The binder, an antibody Fv, covered a mixed surface of strands, loops and helix on a DUF6894 domain-containing protein from Bradyrhizobium, where nonpolar side chains lay among acidic ones. All structures and binding outcomes described here came from computation, and none from experiment.

Target sequence: MPMTRYYFDLRDGGGLAIDEEGMEMSNFGAVQEEAARALADVIRDSFRGHSLHQIAIEVRDGDGPVLEVAIAWRSCRLDS

Starting design: VH: EVKLEESGGGLVQPGGSLKLSCAASGFELEVRQSSWVRQTPDKRLELVAATFQPKSFKYYPDSVKGRFTISRDRAKNTLYLQMSSLKSEDTAMYYCTRTEGDDYNFFDYWGQGTLVTVSA VL: DIVMTQSQKFMSTSVGDRVTVTCKASQNIDNGTAWYQQKPGQSPKGLIYSATDLASGVPDRFIGSGSGTDFTLTISNVQSGDLAEYFCQQAFRFPYTFGAGTKLELK

Predicted structure:
Amino acid sequence: MPMTRYYFDLRDGGGLAIDEEGMEMSNFGAVQEEAARALADVIRDSFRGHSLHQIAIEVRDGDGPVLEVAIAWRSCRLDS
Amino acid sequence: EVKLEESGGGLVQPGGSLKLSCAASGFELEVRQSSWVRQTPDKRLELVAATFQPKSFKYYPDSVKGRFTISRDRAKNTLYLQMSSLKSEDTAMYYCTRTEGDDYNFFDYWGQGTLVTVSA
Amino acid sequence: DIVMTQSQKFMSTSVGDRVTVTCKASQNIDNGTAWYQQKPGQSPKGLIYSATDLASGVPDRFIGSGSGTDFTLTISNVQSGDLAEYFCQQAFRFPYTFGAGTKLELK
């Protein structure tokens, strides 16, 4: 029942972009779903200029890391 | 039609603080990436803060992490950089930048810059 | 972090010439390179993105090429207004980083 604040950081190679706001959630399934959704949104918006790439959402709470959701993809133009 | 205008630079002593502002017109700062890039006296360019959608992720390089904070005020269409514990190596021209459209990877728009000088 | 190396800090040219500025990435970055022009006293301006694509309003005498680790910006028919500093940037993987710049000078 208690809400816990989770932070959804973006990992891209050596670069880590921090979620400073976080979201309060009471259910770890919701945390998993939010991490997956955030990852999908980042891929949609970062697709251009990346023919092979790997990124992750690293989720933490007040006690430290709790979940990582990662994806790798490749794309290439076939008309060049 | 698109304009970014930085302000708040000046002369400050080491250990001091400044808050830079970037007023945007002709578009909204709700776009995917807004950032601060600095140019040191030797002309070297360095990204020092960035914020992205969807979660308003914030990035800082190790050289400024813990000392600089990027933020925005959607109502005022303004991007901020709060700088603290300033060092002489922070002396630079600070540019507000943002990307056009869906391209998070490129710095499409740049303001005129605001000069920060950190000197005893 | 990915290091972008511009080995020539200065290049001399004449109006009407063809000049090539180079940039080398410390790892394969596919076509993830951008180029910026900075004239004296001005802010940087985007020229090329995705290694080859011209930004809006940029003359087609600016030609980007390369992939992987080796990238070039070629300026054909150099104009006096092209005398500026040119920076490459990797746009492949966060954090995005810049080369140290190449200053194009007359003669």
């Amino acid at each position: 029942m208690p809400m816990t604040r989770y932070y959804f950081d973006l990992r891209d190679g050596g670069g880590l972009a921090i979620d400073e706001e976080g979201m309060e959630m009471s259910n770890f399934g919701a945390v998993q779903e939010e991490a997956a959704r955030a990852l999908a949104d980042v891929i949609r918006d970062s697709f251009r200029g990346h023919s092979l790439h790997q990124i992750a959402i690293e989720v933490r709470d007040g006690d430290g890391p709790v979940l990582e959701v990662a994806i790798a993809w490749r794309s290439c133009r076939l008309d060049s | 039609e698109v304009k970014l205008e930085e302000s708040g630079g000046g002369l400050v002593q080491p250990g001091g603080s400044l808050k830079l502002s970037c007023a945007a017109s002709g578009f909204e700062l709700e776009v995917r990436q807004s950032s601060w890039v600095r140019q040191t006296p030797d002309k070297r360019l360095e990204l020092v803060a960035a914020t992205f959608q969807p979660k308003s992720f914030k990035y800082y390089p190790d050289s400024v992490k813990g000392r600089f904070t990027i933020s925005r005020d959607r109502a005022k269409n303004t991007l901020y950089l709060q700088m603290s514990s300033l060092k002489s190596e922070d002396t630079a021209m600070y540019y507000c930048t943002r990307t056009e459209g869906d391209d998070y990877n490129f710095f499409d728009y740049w303001g005129q810059g605001t000069l920060v000088t950190v000197s005893a | 972090d990915i290091v972008m190396t511009q080995s020539q800090k200065f290049m001399s040219t004449s109006v009407g010439d063809r000049v090539t500025v180079t940039c080398k990435a410390s790892q394969n970055i596919d076509n993830g390179t951008a180029w910026y022009q900075q004239k004296p006293g001005q802010s940087p301006k985007g020229l090329i993105y995705s290694a080859t694509d011209l930004a809006s309003g940029v003359p087609d005498r600016f030609i980007g090429s390369g992939s992987g680790t080796d990238f070039t910006l070629t300026i054909s028919n150099v104009q006096s207004g092209d005398l500026a500093e040119y920076f490459c940037q990797q746009a492949f993987r966060f954090p995005y980083t810049f080369g140290a710049g190449t200053k194009l000078e007359l003669k």

The prefixes H: and L: mark the binder's heavy and light chains, each numbered sequentially, and residues without a prefix belong to the target.

At the start, CDR-H2 placed H:F57 against D9, L10, A17 and V42, and H:Y59 against A17. H:K55 lay on F8 and A38 and formed a salt bridge with E34, while H:K58 paired with E20 and shared a backbone hydrogen bond with I18. H:R32 and H:Y104 met the helix at D45. In the light chain, L:D30 and L:F92 engaged S51 and H50, respectively, and L:R93 and L:F94 converged on D12. This design was the first reference, meaning the best design so far, from which each new one was made and against which it was judged.

Design 1 carried H:D102T/H:N105W/L:F94W, and the predicted effect was positive. L:W94 still lay against D12 and G15, although the backbone hydrogen bond to D12 was lost. Neither new CDR-H3 residue made firm contact. Elsewhere, H:F52 reached L10 and L:D30 gained a hydrogen bond to the S51 backbone, so the benefit may have been indirect. This design became the reference.

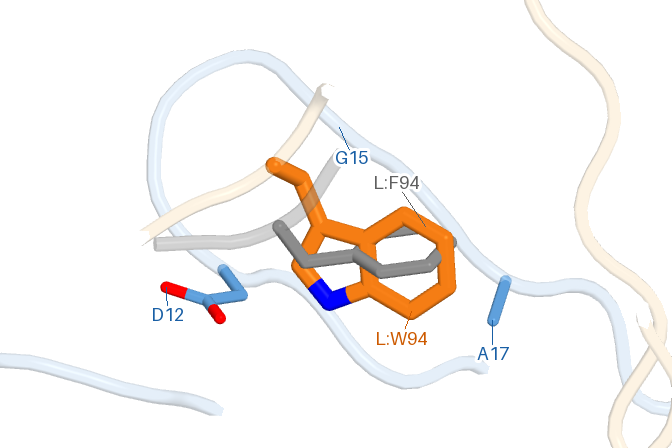
L:F94W beside D12, G15 and A17, with the old side chain in gray, the new in orange and target residues in blue. Only one of the repeated predictions is pictured each time, with dashes for its possible hydrogen bonds; a bond that most other predictions lack is treated as absent in the text.

Design 2, H:K55N/H:Y59M/L:R93L, was predicted to bind far worse and was discarded. It could not be placed reliably on the target, leaving its contacts unknown. In the reference, H:K55 met F8 and E34, H:Y59 met A17, and L:R93 met G13 and H53. Asparagine lacks the reach and charge of lysine, making loss of the E34 salt bridge one plausible cause.

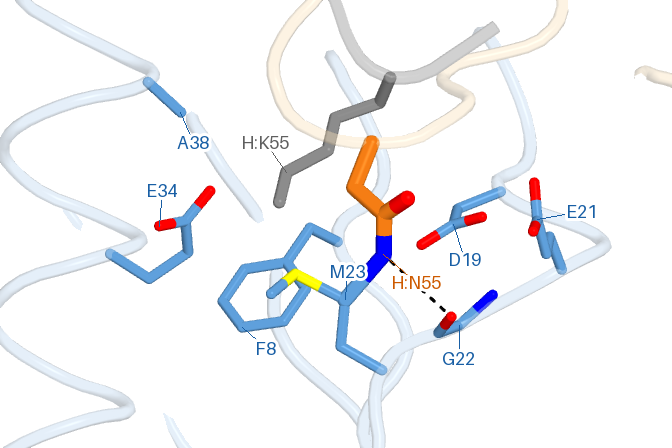
H:K55N with F8, E34 and A38 among the surrounding residues.

With H:G101V/L:F92Y/L:W94I, design 3 was predicted to bind better. L:Y92 retained H50, added packing against H53 and hydrogen-bonded to the L52 backbone, as its new hydroxyl would allow. The smaller L:I94 kept D12 and G15 and recovered the backbone bond to D12. H:V101, like the glycine, made no lasting contact, so the light-chain changes seemed the likelier contributors. All three mutations were carried forward.

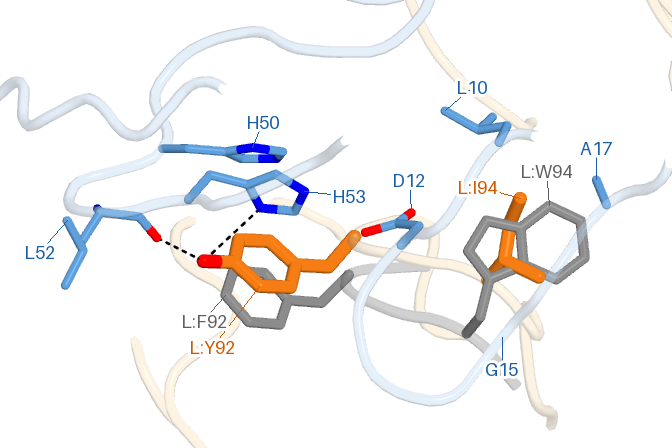
L:W94I and L:F92Y with D12, G15, H50, L52 and H53.

Design 4 introduced H:Q53R/H:P54V/H:F57L, with a positive predicted effect. Where glutamine had been unengaged, H:R53 formed a salt bridge with D45 despite the like charge of nearby R44, and H:R32 lost its own bridge to D45. H:V54 added V42 to the proline's contacts with A38 and D41. H:L57 kept D9, L10, A17 and D19 and added I18. Aliphatic side chains appeared to suit this partly nonpolar patch, though no mutation was tested alone. The design became the reference.

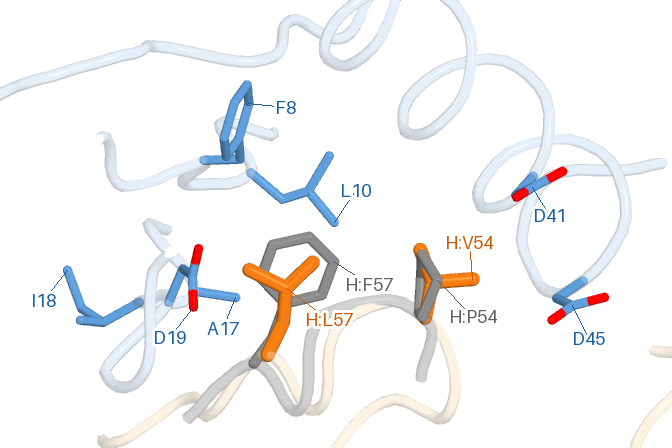
H:F57L and H:P54V near L10, A17, I18, D19 and D41.

For design 5, H:L57N/L:D30E, the predicted effect was strongly negative, and no dependable bound structure emerged. Asparagine put a polar amide where leucine had covered L10, A17 and I18, probably weakening hydrophobic packing. Glutamate lengthened the side chain that had hydrogen-bonded to S51. Neither mutation was kept.

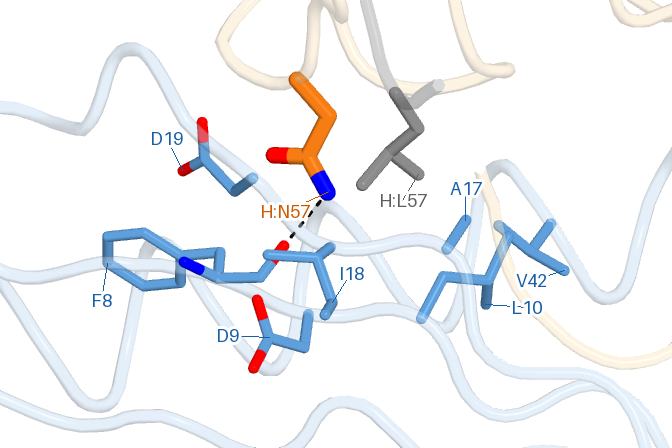
H:L57N among D9, L10, A17, I18 and D19.

Design 6 combined H:V54L/H:Y59R/H:D103L and was predicted to bind much worse, with no reliable placement on the target. H:D103 had only grazed D45, S46 and R48. Crowding of the helix by H:L54, or a charge replacing the aromatic ring on A17, therefore seemed a likelier explanation. The reference stood.

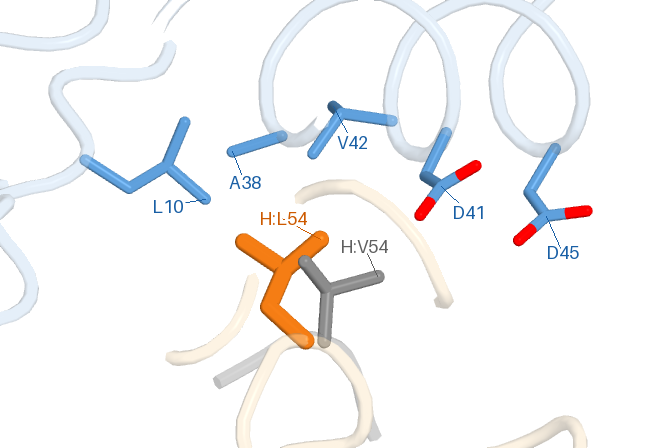
H:V54L facing A38, D41 and V42.

The mutations H:V54Y/L:D30Y/L:R93P in design 7 had a negative predicted effect and were dropped. H:Y54 kept A38 and D41 but lost V42, and H:L57 lost I18. L:Y30 exchanged the hydrogen bonds to S51 for packing on L52, while L:P93 touched D12 and G13 without arginine's salt bridge. A new backbone bond between L:I94 and G15 apparently did not compensate.

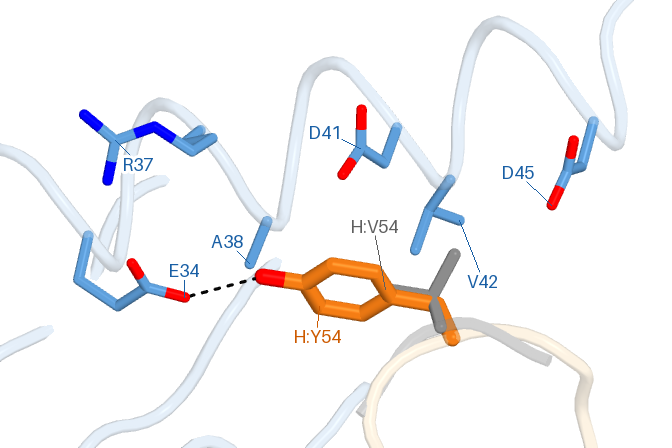
H:V54Y beside A38, D41 and V42 on the target helix.

Design 8, bearing H:K58H/H:W105Y/L:D30T, was predicted to bind far worse. H:H58 preserved the backbone bond to I18 but offered E20 a hydrogen bond in place of a salt bridge. L:T30 only brushed the loop from G49 to S51, H:L57 lost I18, and H:Y105 gave up a faint contact with S46. Weaker polar anchoring at both E20 and S51 may have explained the result, and the design was set aside.

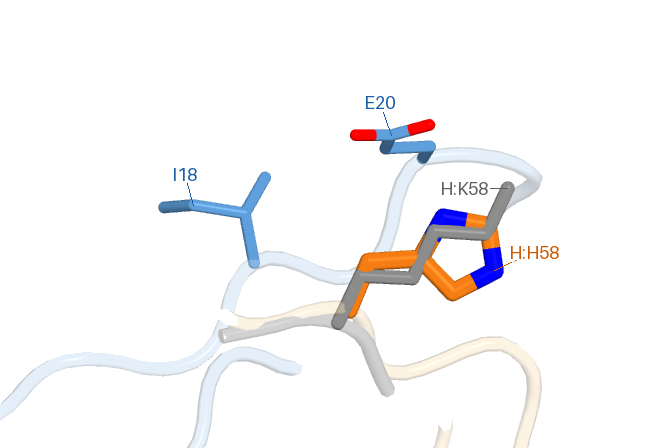
H:K58H next to I18 and E20.

In design 9, H:D103K/L:D30N/L:R93N left predicted binding about the same. L:N30 still packed against S51 and hydrogen-bonded to it, though no longer to its backbone. L:N93 lay on D12 and G13, losing H53 and the salt bridge, while L:I94 gained a backbone bond to G15. H:K103 lost the aspartate's glancing contacts. None of the three original charges appeared essential, and the reference was retained.

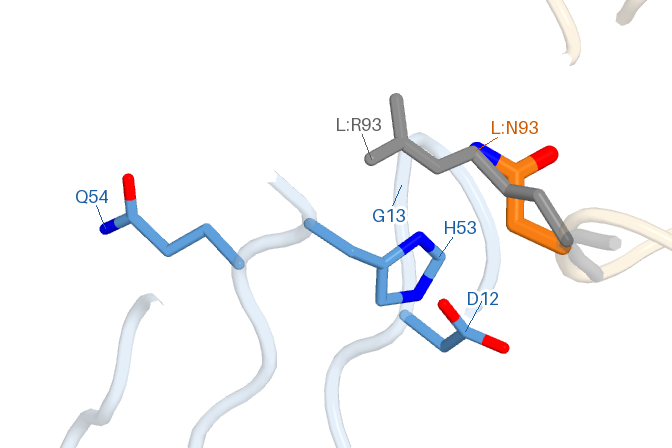
L:R93N with D12, G13 and H53.

Design 10 paired H:Y59P/L:D30V, and the predicted effect was strongly negative. Its position on the target was too uncertain to assign contacts. Valine's side chain cannot hydrogen-bond to S51, and proline removed the ring on A17 and may have distorted the backbone beside the bond between H:K58 and I18. Both mutations were discarded.

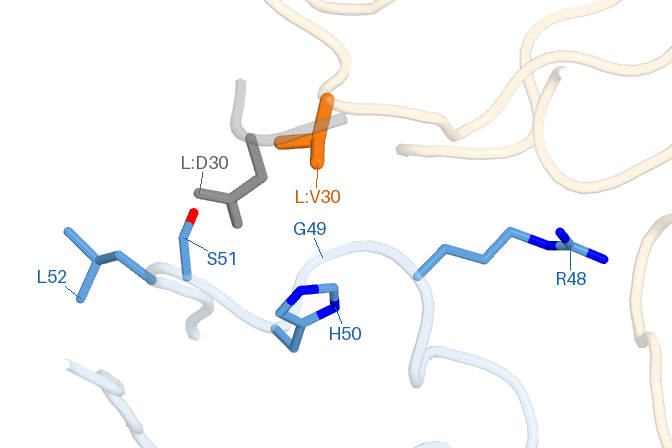
L:D30V alongside G49, H50, S51 and L52.

Design 11, H:T102E/L:R93N/L:Y96V, was predicted to bind much like the reference, which stayed in place. H:E102 lost the threonine's backbone bond to R48, L:N93 touched only G13, and L:V96 lost marginal contacts with D12 and F47. The backbone bond of L:I94 shifted from D12 to G15. The salt bridge to D12 again seemed dispensable.

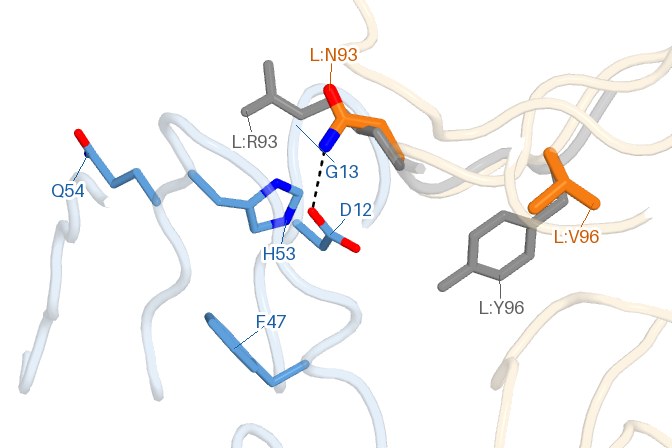
L:R93N and L:Y96V near D12, G13, F47 and H53.

With H:Y104F/L:D30E/L:Y92P, design 12 was predicted to bind worse. H:F104 settled against S46, and L:E30 hydrogen-bonded to H50 as well as S51. However, L:P92 kept only H50, losing H53 and the bond to L52, and L:R93 left D12. These CDR-L3 losses probably outweighed the gains, and the design was not kept.

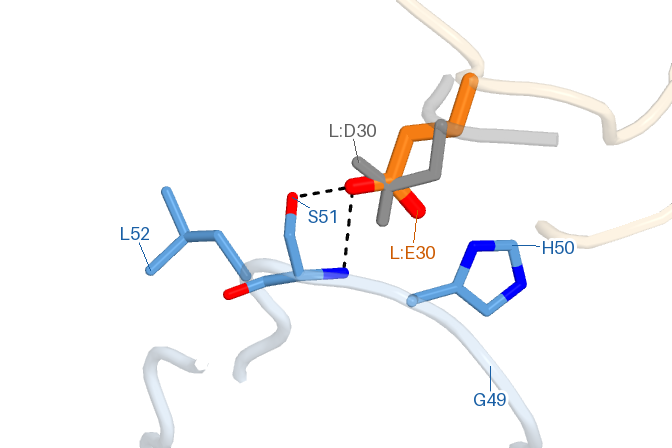
L:D30E beside H50 and S51.

Design 13 contained H:F52I/L:A91T/L:Y92F; the predicted effect was negative. H:I52 barely reached L10 and A17, which phenylalanine had covered. L:F92 kept H50 and H53 but, lacking the hydroxyl, lost the bond to L52, and L:T91 lost a slight contact with H50. Either the reduced packing or the missing hydrogen bond could have been responsible. The reference was unchanged.

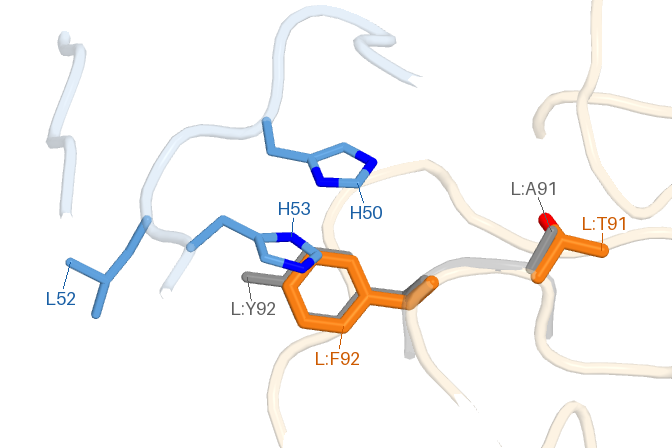
L:Y92F and L:A91T with H50, L52 and H53.

Design 14, L:R93Y/L:P95S, was predicted to bind better and became the reference. L:Y93 gave up the salt bridge but spanned G13 as well as D12 and H53, suggesting that a broad ring suited this site. L:S95, like the proline, had no stable contact, although it may have altered the loop's flexibility. Elsewhere, H:W105 gained R48 and H:F52 lost L10.

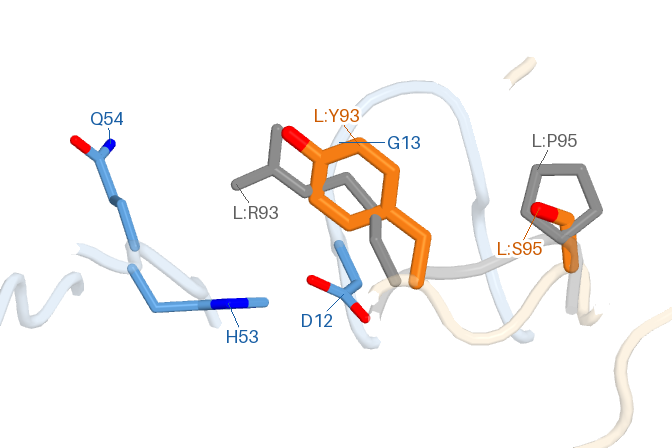
L:R93Y and L:P95S near D12, G13 and H53.

For H:T102E/L:T52S in design 15, the predicted effect was neutral. H:E102 grazed D45 just as threonine had, and neither L:T52 nor L:S52 engaged the target. H:K55 gained packing against E34 without evident benefit. The mutations were not carried forward.

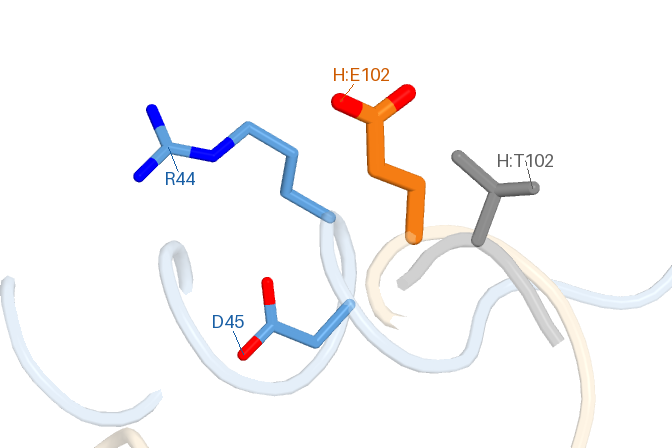
H:T102E with R44 and D45.

Design 16 introduced H:R32A/H:Y104G/L:A91N, with little change in predicted binding. None of the replaced residues held a steady contact in the reference, and among the new ones only H:G104 brushed the target, at S46 and R48. L:I94 gained L16 while H:W105 lost R48, changes that may have offset each other. The reference was kept.

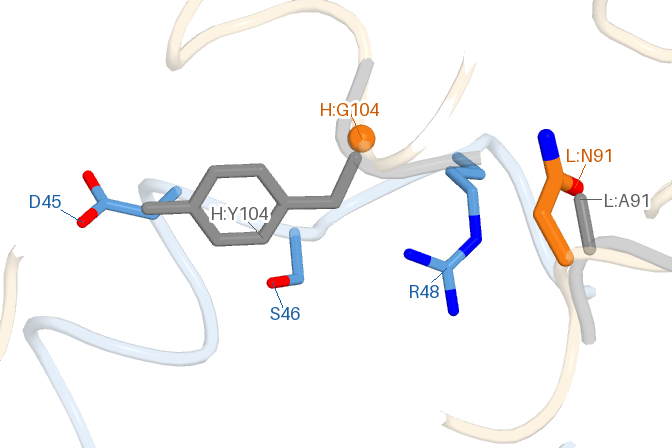
H:Y104G and L:A91N with D45, S46 and R48.

Design 17, H:L57E/H:Y59V/H:W105E, was predicted to bind far worse and was rejected. H:E57 lost D9 and L10 and brought a negative charge near D19. H:V59 kept A17 but lost G15, and H:E105 left S46 and R48 for a faint contact with H50. Lost packing and repulsion from the acidic surface probably outweighed the new contacts of H:F52 with L10 and L:I94 with A17.

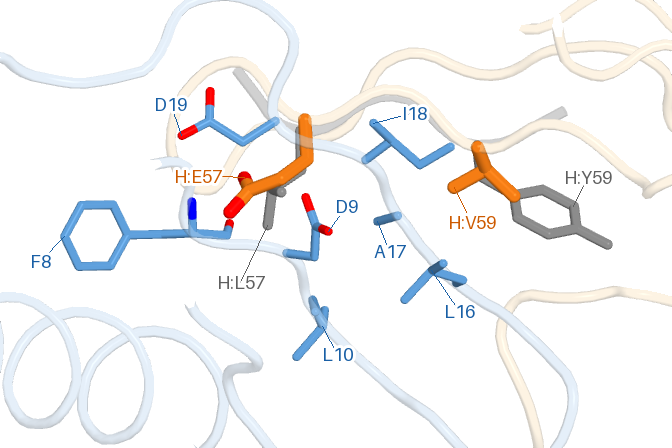
H:L57E and H:Y59V against D9, L10, A17, I18 and D19.

In design 18, H:R32A/H:Q33M/H:S56G had no appreciable predicted effect and were not adopted. The two CDR-H1 positions lacked steady contacts before and after, and H:G56 skimmed I18 as the serine had.

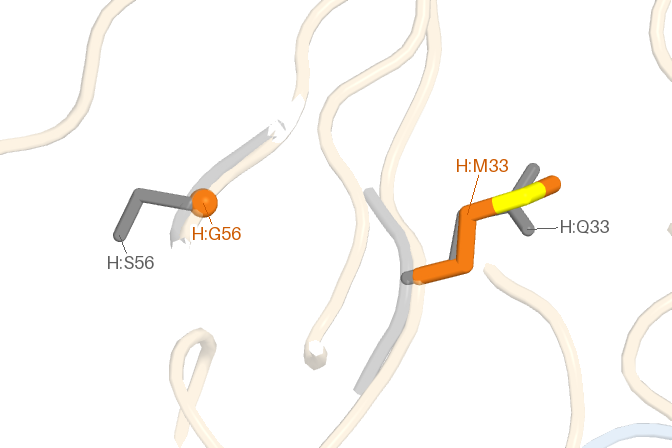
H:S56G and H:Q33M, with no target residue close enough to be drawn.

The best design overall was design 14, which was predicted to bind far better than the start and had a confidently modelled interface. It carried H:Q53R/H:P54V/H:F57L/H:G101V/H:D102T/H:N105W and L:F92Y/L:R93Y/L:F94I/L:P95S, accumulated through designs 1, 3, 4 and 14.

Final design: VH: EVKLEESGGGLVQPGGSLKLSCAASGFELEVRQSSWVRQTPDKRLELVAATFRVKSLKYYPDSVKGRFTISRDRAKNTLYLQMSSLKSEDTAMYYCTRTEVTDYWFFDYWGQGTLVTVSA VL: DIVMTQSQKFMSTSVGDRVTVTCKASQNIDNGTAWYQQKPGQSPKGLIYSATDLASGVPDRFIGSGSGTDFTLTISNVQSGDLAEYFCQQAYYISYTFGAGTKLELK

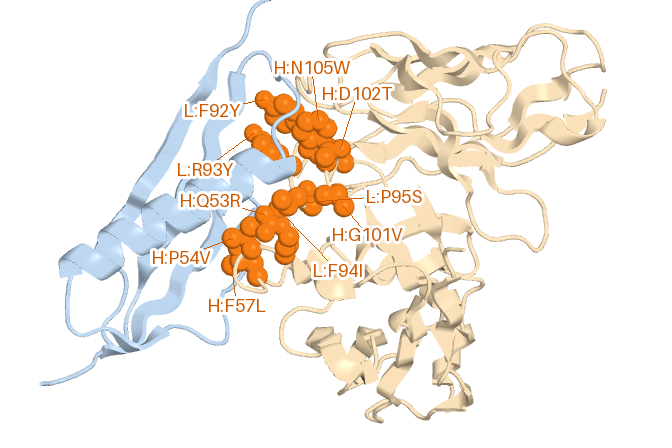
The whole final complex, with the target in pale blue, the binder in pale orange and side chains that differ from the start as orange spheres.

The predictions favored an interface carried by CDR-H2 and CDR-L3, although preferences at single positions remained inferences because mutations always came in groups. In CDR-H2, they favored a compact nonpolar H:V54 against A38 and V42, aliphatic H:L57 across L10, A17 and I18, and aromatic H:F52 and H:Y59 on A17. Around this patch, the basic residues H:R53, H:K55 and H:K58 matched D45, E34 and E20. In the light chain, they favored L:Y92 with its ring on the histidines and a hydrogen bond to L52, aromatic L:Y93 and branched L:I94 near D12, and a hydrogen-bonding partner for S51 such as L:D30, for which asparagine was tolerated.

The changes to avoid, on these predictions, were polar or acidic replacements of H:L57, larger residues in place of H:V54, loss of the CDR-H2 lysines, and removal of the hydrogen bonds to S51 or L52. Every design that replaced H:Y59 was predicted to bind far worse. Packing by H:W105 on S46 and R48 was part of the favored design, whereas the tested CDR-H1 positions and the loosely engaged parts of CDR-H3 accepted quite different side chains.